# Reshaping a minibinder for a Pyricularia NADH dehydrogenase subunit

The target, from Pyricularia NADH dehydrogenase [ubiquinone] 1 beta subcomplex subunit 7: MGHPVEEPPRKATREEMRDAMLPLAYRDNCANLLIPLNRCRKDTYYLPWKCENERHSYEKCQYDEFKLRVKKMDELREAKGGARSN

Our starting binder, 76 residues long: ESKVEKLKRIAKRYYKKAERAEKKGKEGAIEYFFFGDRLEDLAKSIELFEKNGEDWSEFIKKLSPKELKVLKEVLQ

The site on the target combines a loop, Tyr45 to Trp49, with helical surface carrying Arg41, Arg55, Glu59, Tyr63, Phe66, Arg69, Asp74 and Arg77. All structures and effects here come from computation, with no experimental measurement. We make each substitution in the binder and compare the variant with the template, our best design so far.

## Lys8→Arg, Arg38→Met, Ile60→Phe

Lys8 and Ile60 make no steady contact, while Arg38 hydrogen-bonds to the target's Pro48 backbone, near Arg55. This variant is a poorer predicted binder. It cannot be placed reliably, and we cannot single out a cause.

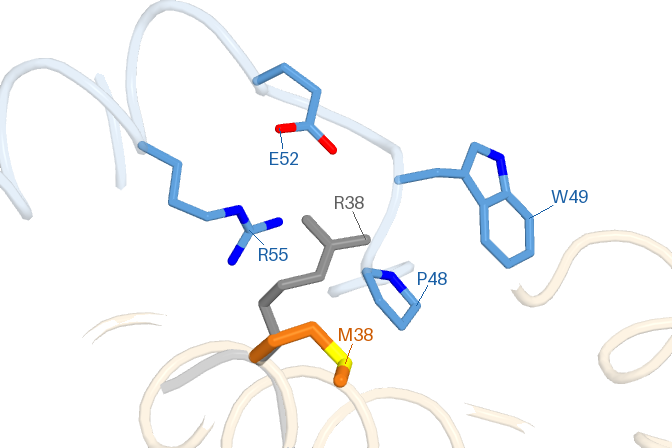
Arg38→Met near target Pro48 and Arg55, with the old side chain gray, the new one orange and target residues blue. These views use one predicted model apiece and draw its polar contacts as dashes; some don't hold up in repeat predictions, and the text doesn't count them.

## Ser45→Ala

Ser45, in the second helix, hydrogen-bonds to the target's Tyr45 backbone and touches Tyr46 and Leu47. Predicted affinity is much higher, giving us a new template. Alanine keeps the Tyr46 and Leu47 contacts, and its methyl probably suits this hydrophobic patch better than a hydroxyl. The binder also shifts: Glu22 pairs with target Arg69, while Ala29 and Ile30 reach target Phe66.

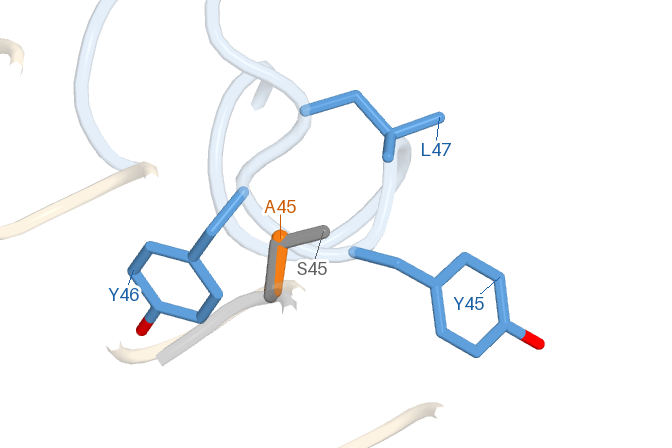
Ser45→Ala beside target Tyr45, Tyr46 and Leu47.

## Gly25→Ser, Lys26→Glu, Leu48→Ile

In the binder's loop, Gly25 grazes target Met73 and Lys26 grazes Phe66; Leu48 rests against target Tyr45 and Tyr46. The variant comes out ahead in the prediction and becomes the template. The pose shifts, and Ser25 hydrogen-bonds to target Asp74 and Arg77, while Glu26 and Ile48 keep their predecessors' contacts. The new bonds may explain the gain, though no substitution is isolated.

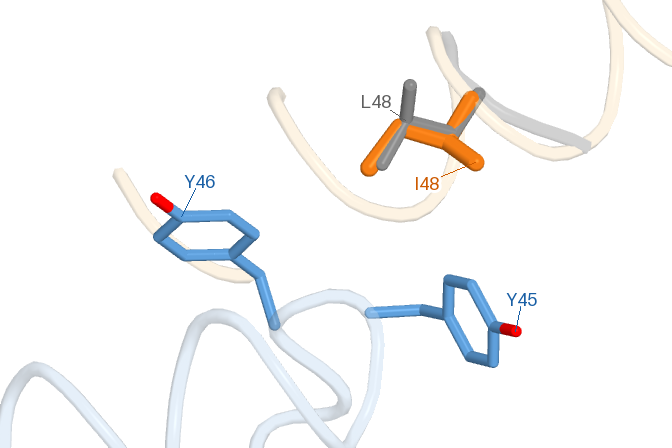
Leu48→Ile against target Tyr45 and Tyr46.

## Glu22→Leu, Phe34→His

Glu22 touches target Phe66 and pairs with Arg69; Phe34 lies against target Glu59 and Gln62. Predicted affinity is far lower, with no dependable pose. Losing either the salt bridge or the nonpolar ring could be responsible.

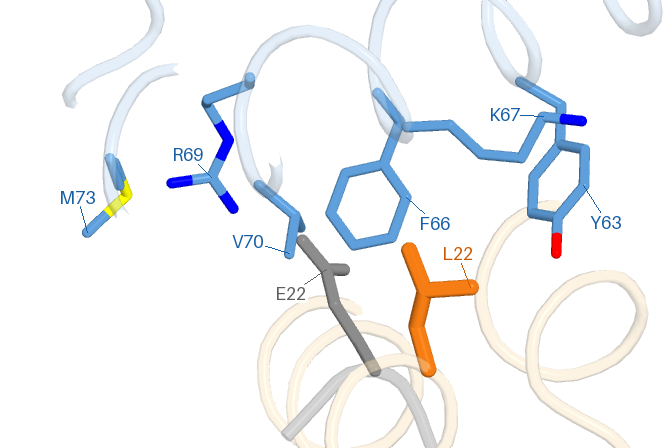
Glu22→Leu near target Phe66 and Arg69.

## Ala29→Tyr, Ile30→Tyr, Asp41→Met

Ala29 and Ile30 share target Phe66, and Ile30 also meets Tyr63. Asp41 bridges target Arg41 and Arg55 and touches Tyr46. The trio is predicted to weaken binding sharply, leaving the placement uncertain. The tyrosines may crowd the target's rings, and methionine cannot balance arginine's charge.

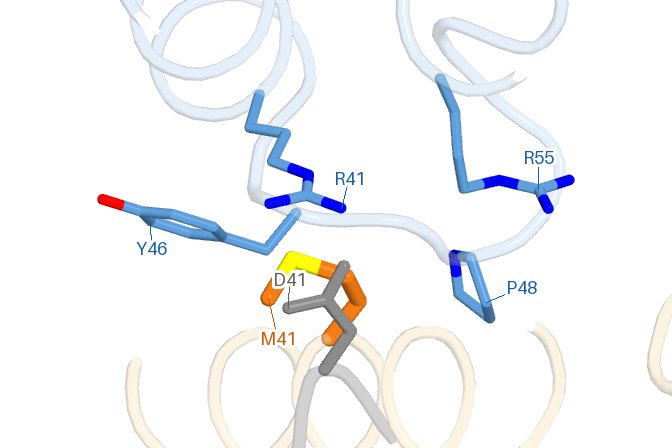
Asp41→Met among target Arg41, Tyr46 and Arg55.

## Ser25→Asp, Ile30→Thr, Leu63→Val

Ser25 bonds to target Asp74 and Arg77, Ile30 meets Tyr63 and Phe66, and Leu63 covers Pro48 and Trp49. We get a much poorer predicted binder, without a trustworthy pose. Aspartate might repel target Asp74, and the other substitutions trim hydrophobic surface.

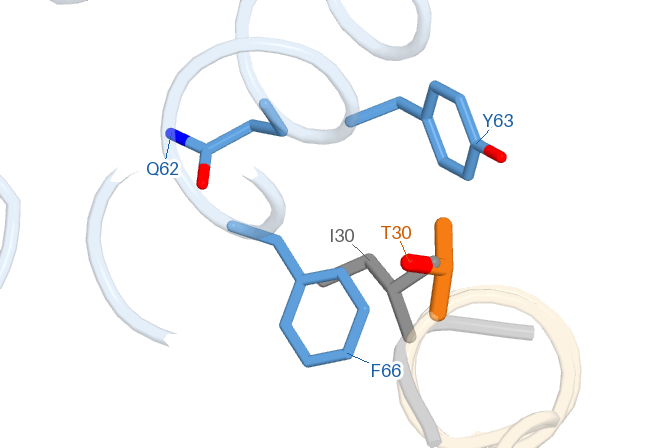
Ile30→Thr by target Tyr63 and Phe66.

## Arg38→Leu

Arg38 now lies along target Arg55, despite their like charges, and forms a salt bridge with Glu59. Predicted affinity is much lower. Leucine touches target Pro48 and Arg55, but the binder shifts and Ser25 loses target Asp74. The bridge apparently outweighs the repulsion.

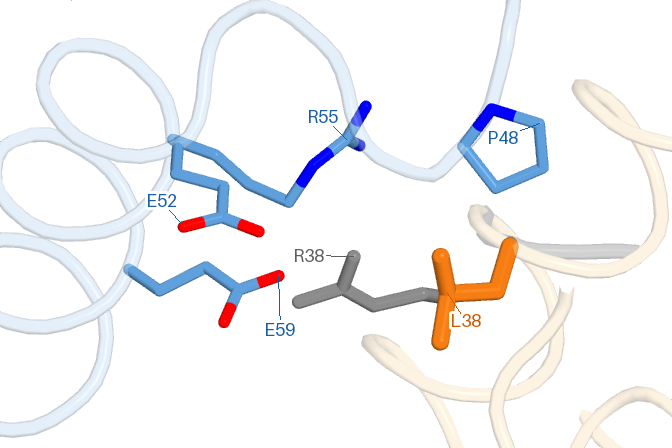
Arg38→Leu near target Pro48, Arg55 and Glu59.

## Glu22→Leu, Glu26→Lys, Leu63→Ser

Glu22 holds target Arg69 and Phe66, Glu26 brushes Phe66, and Leu63 sits on Pro48 and Trp49. This variant falls far behind in the prediction. Leu22 retains only Phe66, Lys26 still skims it, and Ser63 scarcely reaches Pro48. As the pose moves, Ser25 loses target Arg77, so several losses probably add up.

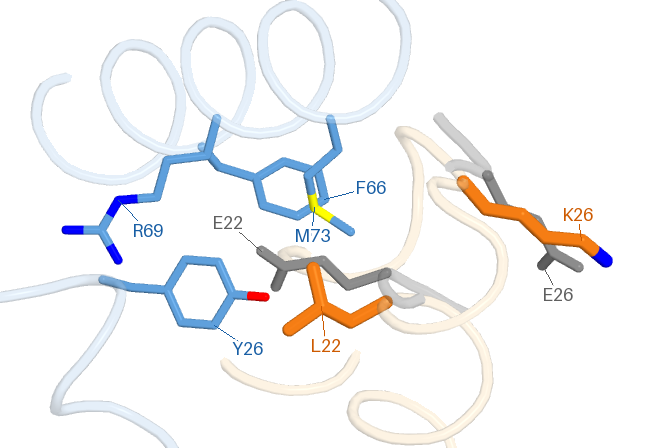
Glu22→Leu and Glu26→Lys near target Phe66 and Arg69.

## Ile30→Met, Lys62→Val

Ile30 contacts target Tyr63 and Phe66, and Lys62 leans on Trp49. Together these substitutions are predicted to weaken binding greatly, and no clear pose emerges. Flexible methionine may fit less snugly, or valine may fall short of the tryptophan.

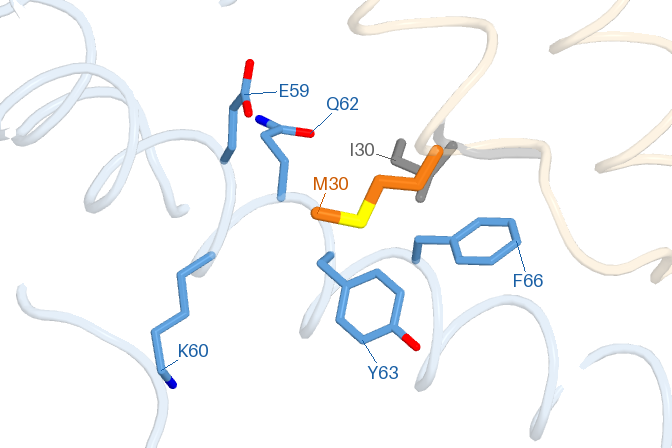
Ile30→Met beside target Tyr63 and Phe66.

## Ile48→Trp

Ile48 nestles against target Tyr45 and Tyr46. The variant is a far poorer predicted binder. Tryptophan keeps only Tyr45, and although Asp37 gains a salt bridge to target Arg41, Leu42 and Leu63 leave target Pro48. The bulky ring seems to pry the binder off this loop.

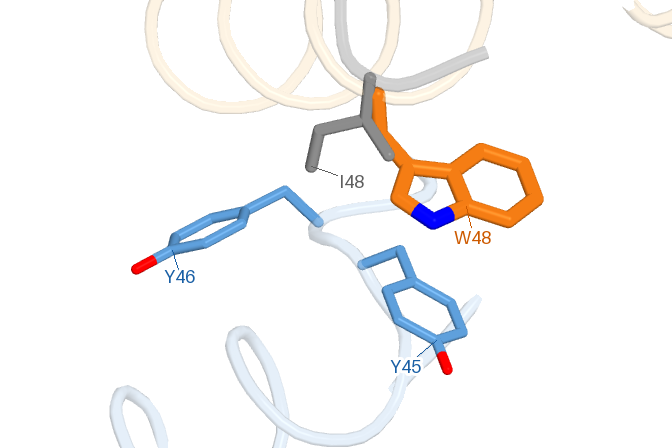
Ile48→Trp at target Tyr45 and Tyr46.

## Glu67→Leu

Glu67, in the fourth helix, just brushes target Pro48. Predicted affinity is essentially unchanged, so the template stays. Leucine does settle against the proline, but that contact appears to add little by itself.

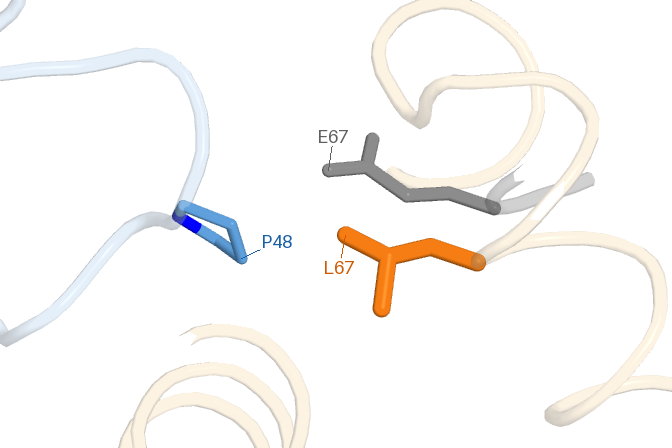
Glu67→Leu next to target Pro48.

## Arg38→Glu, Lys62→Ile

Arg38 pairs with target Glu59 beside Arg55, and Lys62 touches Trp49. The prediction puts this variant far behind, with its position unresolved. Glutamate might complement Arg55, but it also faces Glu59 with a like charge; the shorter Ile62 could contribute too.

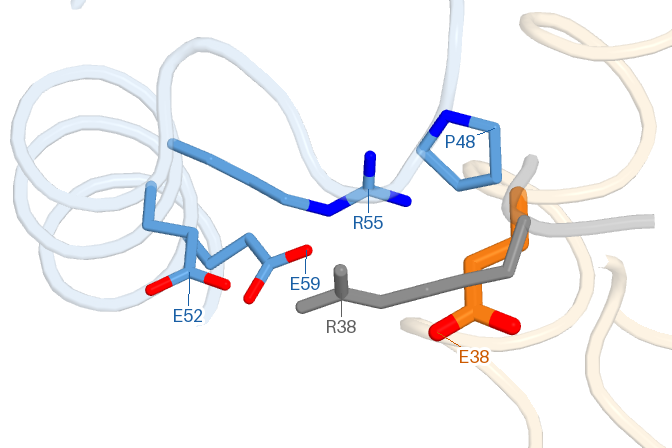
Arg38→Glu near target Arg55 and Glu59.

## Ala21→Gly, Glu67→Leu

Ala21, in the first helix, has no steady partner, and Glu67 grazes target Pro48. This pair is predicted to strengthen binding, and we carry both forward. Leu67 again meets Pro48, while Gly21 makes no lasting contact. Since Leu67 alone was neutral, glycine appears to matter, alone or in combination, but the contacts do not explain why.

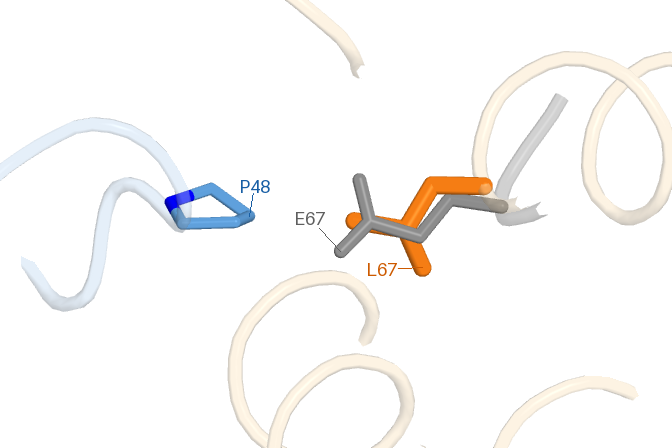
Glu67→Leu beside target Pro48.

## Ala18→Phe, Arg38→Leu, Phe59→Met

Ala18 has no steady contact, Arg38 meets target Arg55 and Glu59, and Phe59 spans target Leu47 and Trp49. Predicted affinity is far lower. Phe18 finds no partner, Leu38 keeps only Arg55, and Met59 only Trp49. The binder shifts, separating Glu22 from target Phe66 and Arg69. Given its earlier result, Leu38 could account for much of this.

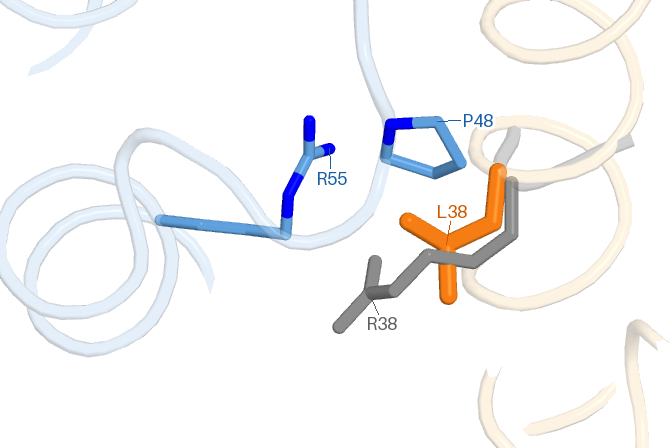
Arg38→Leu by target Pro48 and Arg55.

## Ile30→Phe, Asp41→Tyr, Ile48→Tyr

Ile30 touches target Tyr63 and Phe66, Asp41 bridges Arg41 and Arg55, and Ile48 meets Tyr45 and Tyr46. The result is a much poorer predicted binder, with no convincing placement. Crowding and lost charge pairing are both plausible causes.

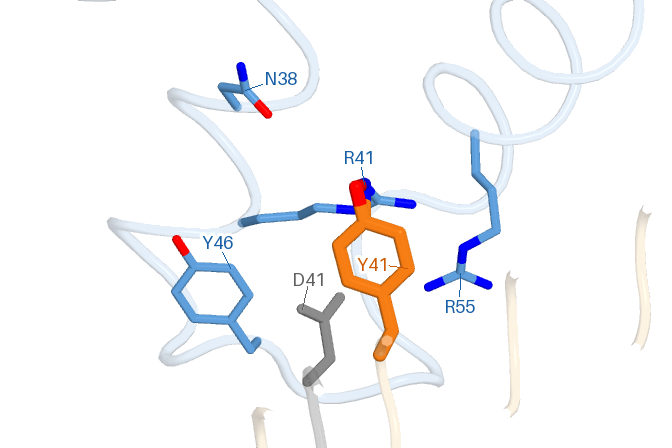
Asp41→Tyr near target Arg41, Tyr46 and Arg55.

## Ala18→Phe

Ala18, in the first helix, makes no lasting contact in the template. The variant comes out behind in the prediction. Phenylalanine reaches target Phe66, and the shifted binder gains contacts through Glu26 and Glu27. However, Glu22 loses target Phe66 and Arg69, and the Lys23 backbone loses its hydrogen bond to target Arg77, apparently a poor trade.

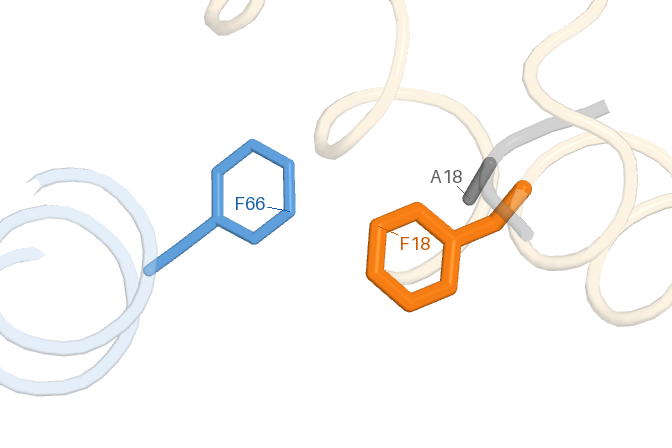
Ala18→Phe at target Phe66.

## Arg38→Leu

In the current template, Arg38 still touches target Arg55 and pairs with Glu59. Leucine is predicted to weaken binding greatly here too. It keeps Arg55, and Glu26 gains target Phe66, but Glu22 and Lys23 lose their holds. The Glu59 bridge probably helps position the whole binder.

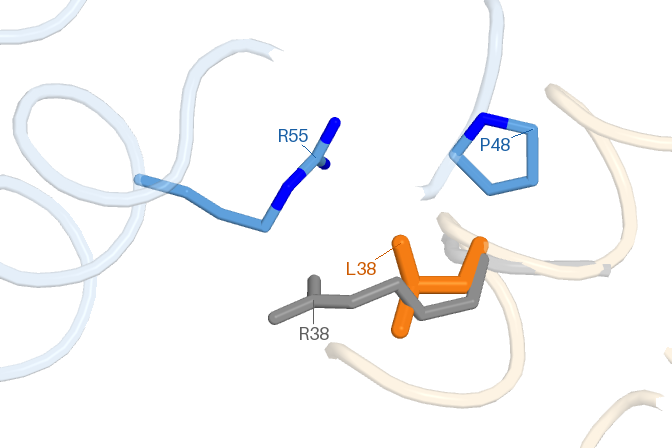
Arg38→Leu alongside target Pro48 and Arg55.

## What this target wants

Our best design carries Ala21→Gly, Gly25→Ser, Lys26→Glu, Ser45→Ala, Leu48→Ile and Glu67→Leu. Its modelled interface is confident, and its predicted affinity is far higher than at the start.

Its sequence: ESKVEKLKRIAKRYYKKAERGEKKSEEGAIEYFFFGDRLEDLAKAIEIFEKNGEDWSEFIKKLSPKLLKVLKEVLQ

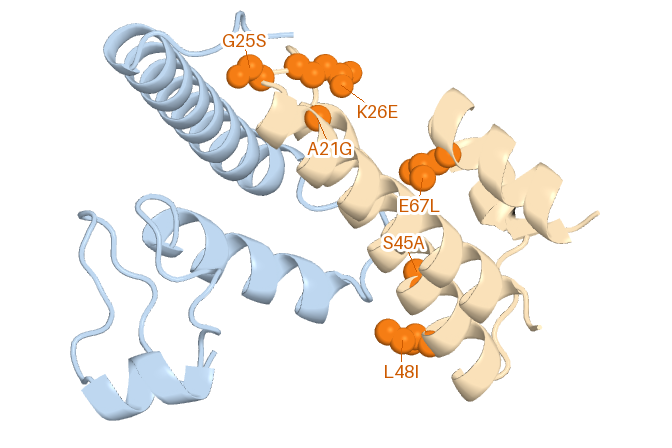
The final complex, with the target pale blue, the binder pale orange and the changed side chains as orange spheres.

At the target's Tyr45 to Trp49 loop, the predictions favor closely fitted hydrophobic side chains: small Ala45 and medium-sized Ile48, supported by the binder's Leu42, Phe49, Phe59, Leu63 and the long chain of Lys62.

Along the target's helices, they favor matched polar partners: binder Arg38 for Glu59, Asp41 for Arg41 and Arg55, Glu22 for Arg69, and Ser25 for Asp74 and Arg77. Between these, the binder's compact Ala29 and Ile30 cover Phe66, and its Phe34 lies over Glu59 and Gln62. The evidence is firmest at binder positions 38, 45 and 48, where substitutions were tested singly.

The predictions argue against trading salt bridges for hydrophobic contact, and against bulky rings at binder positions 18 and 48, where an extra contact comes at the expense of the existing fit.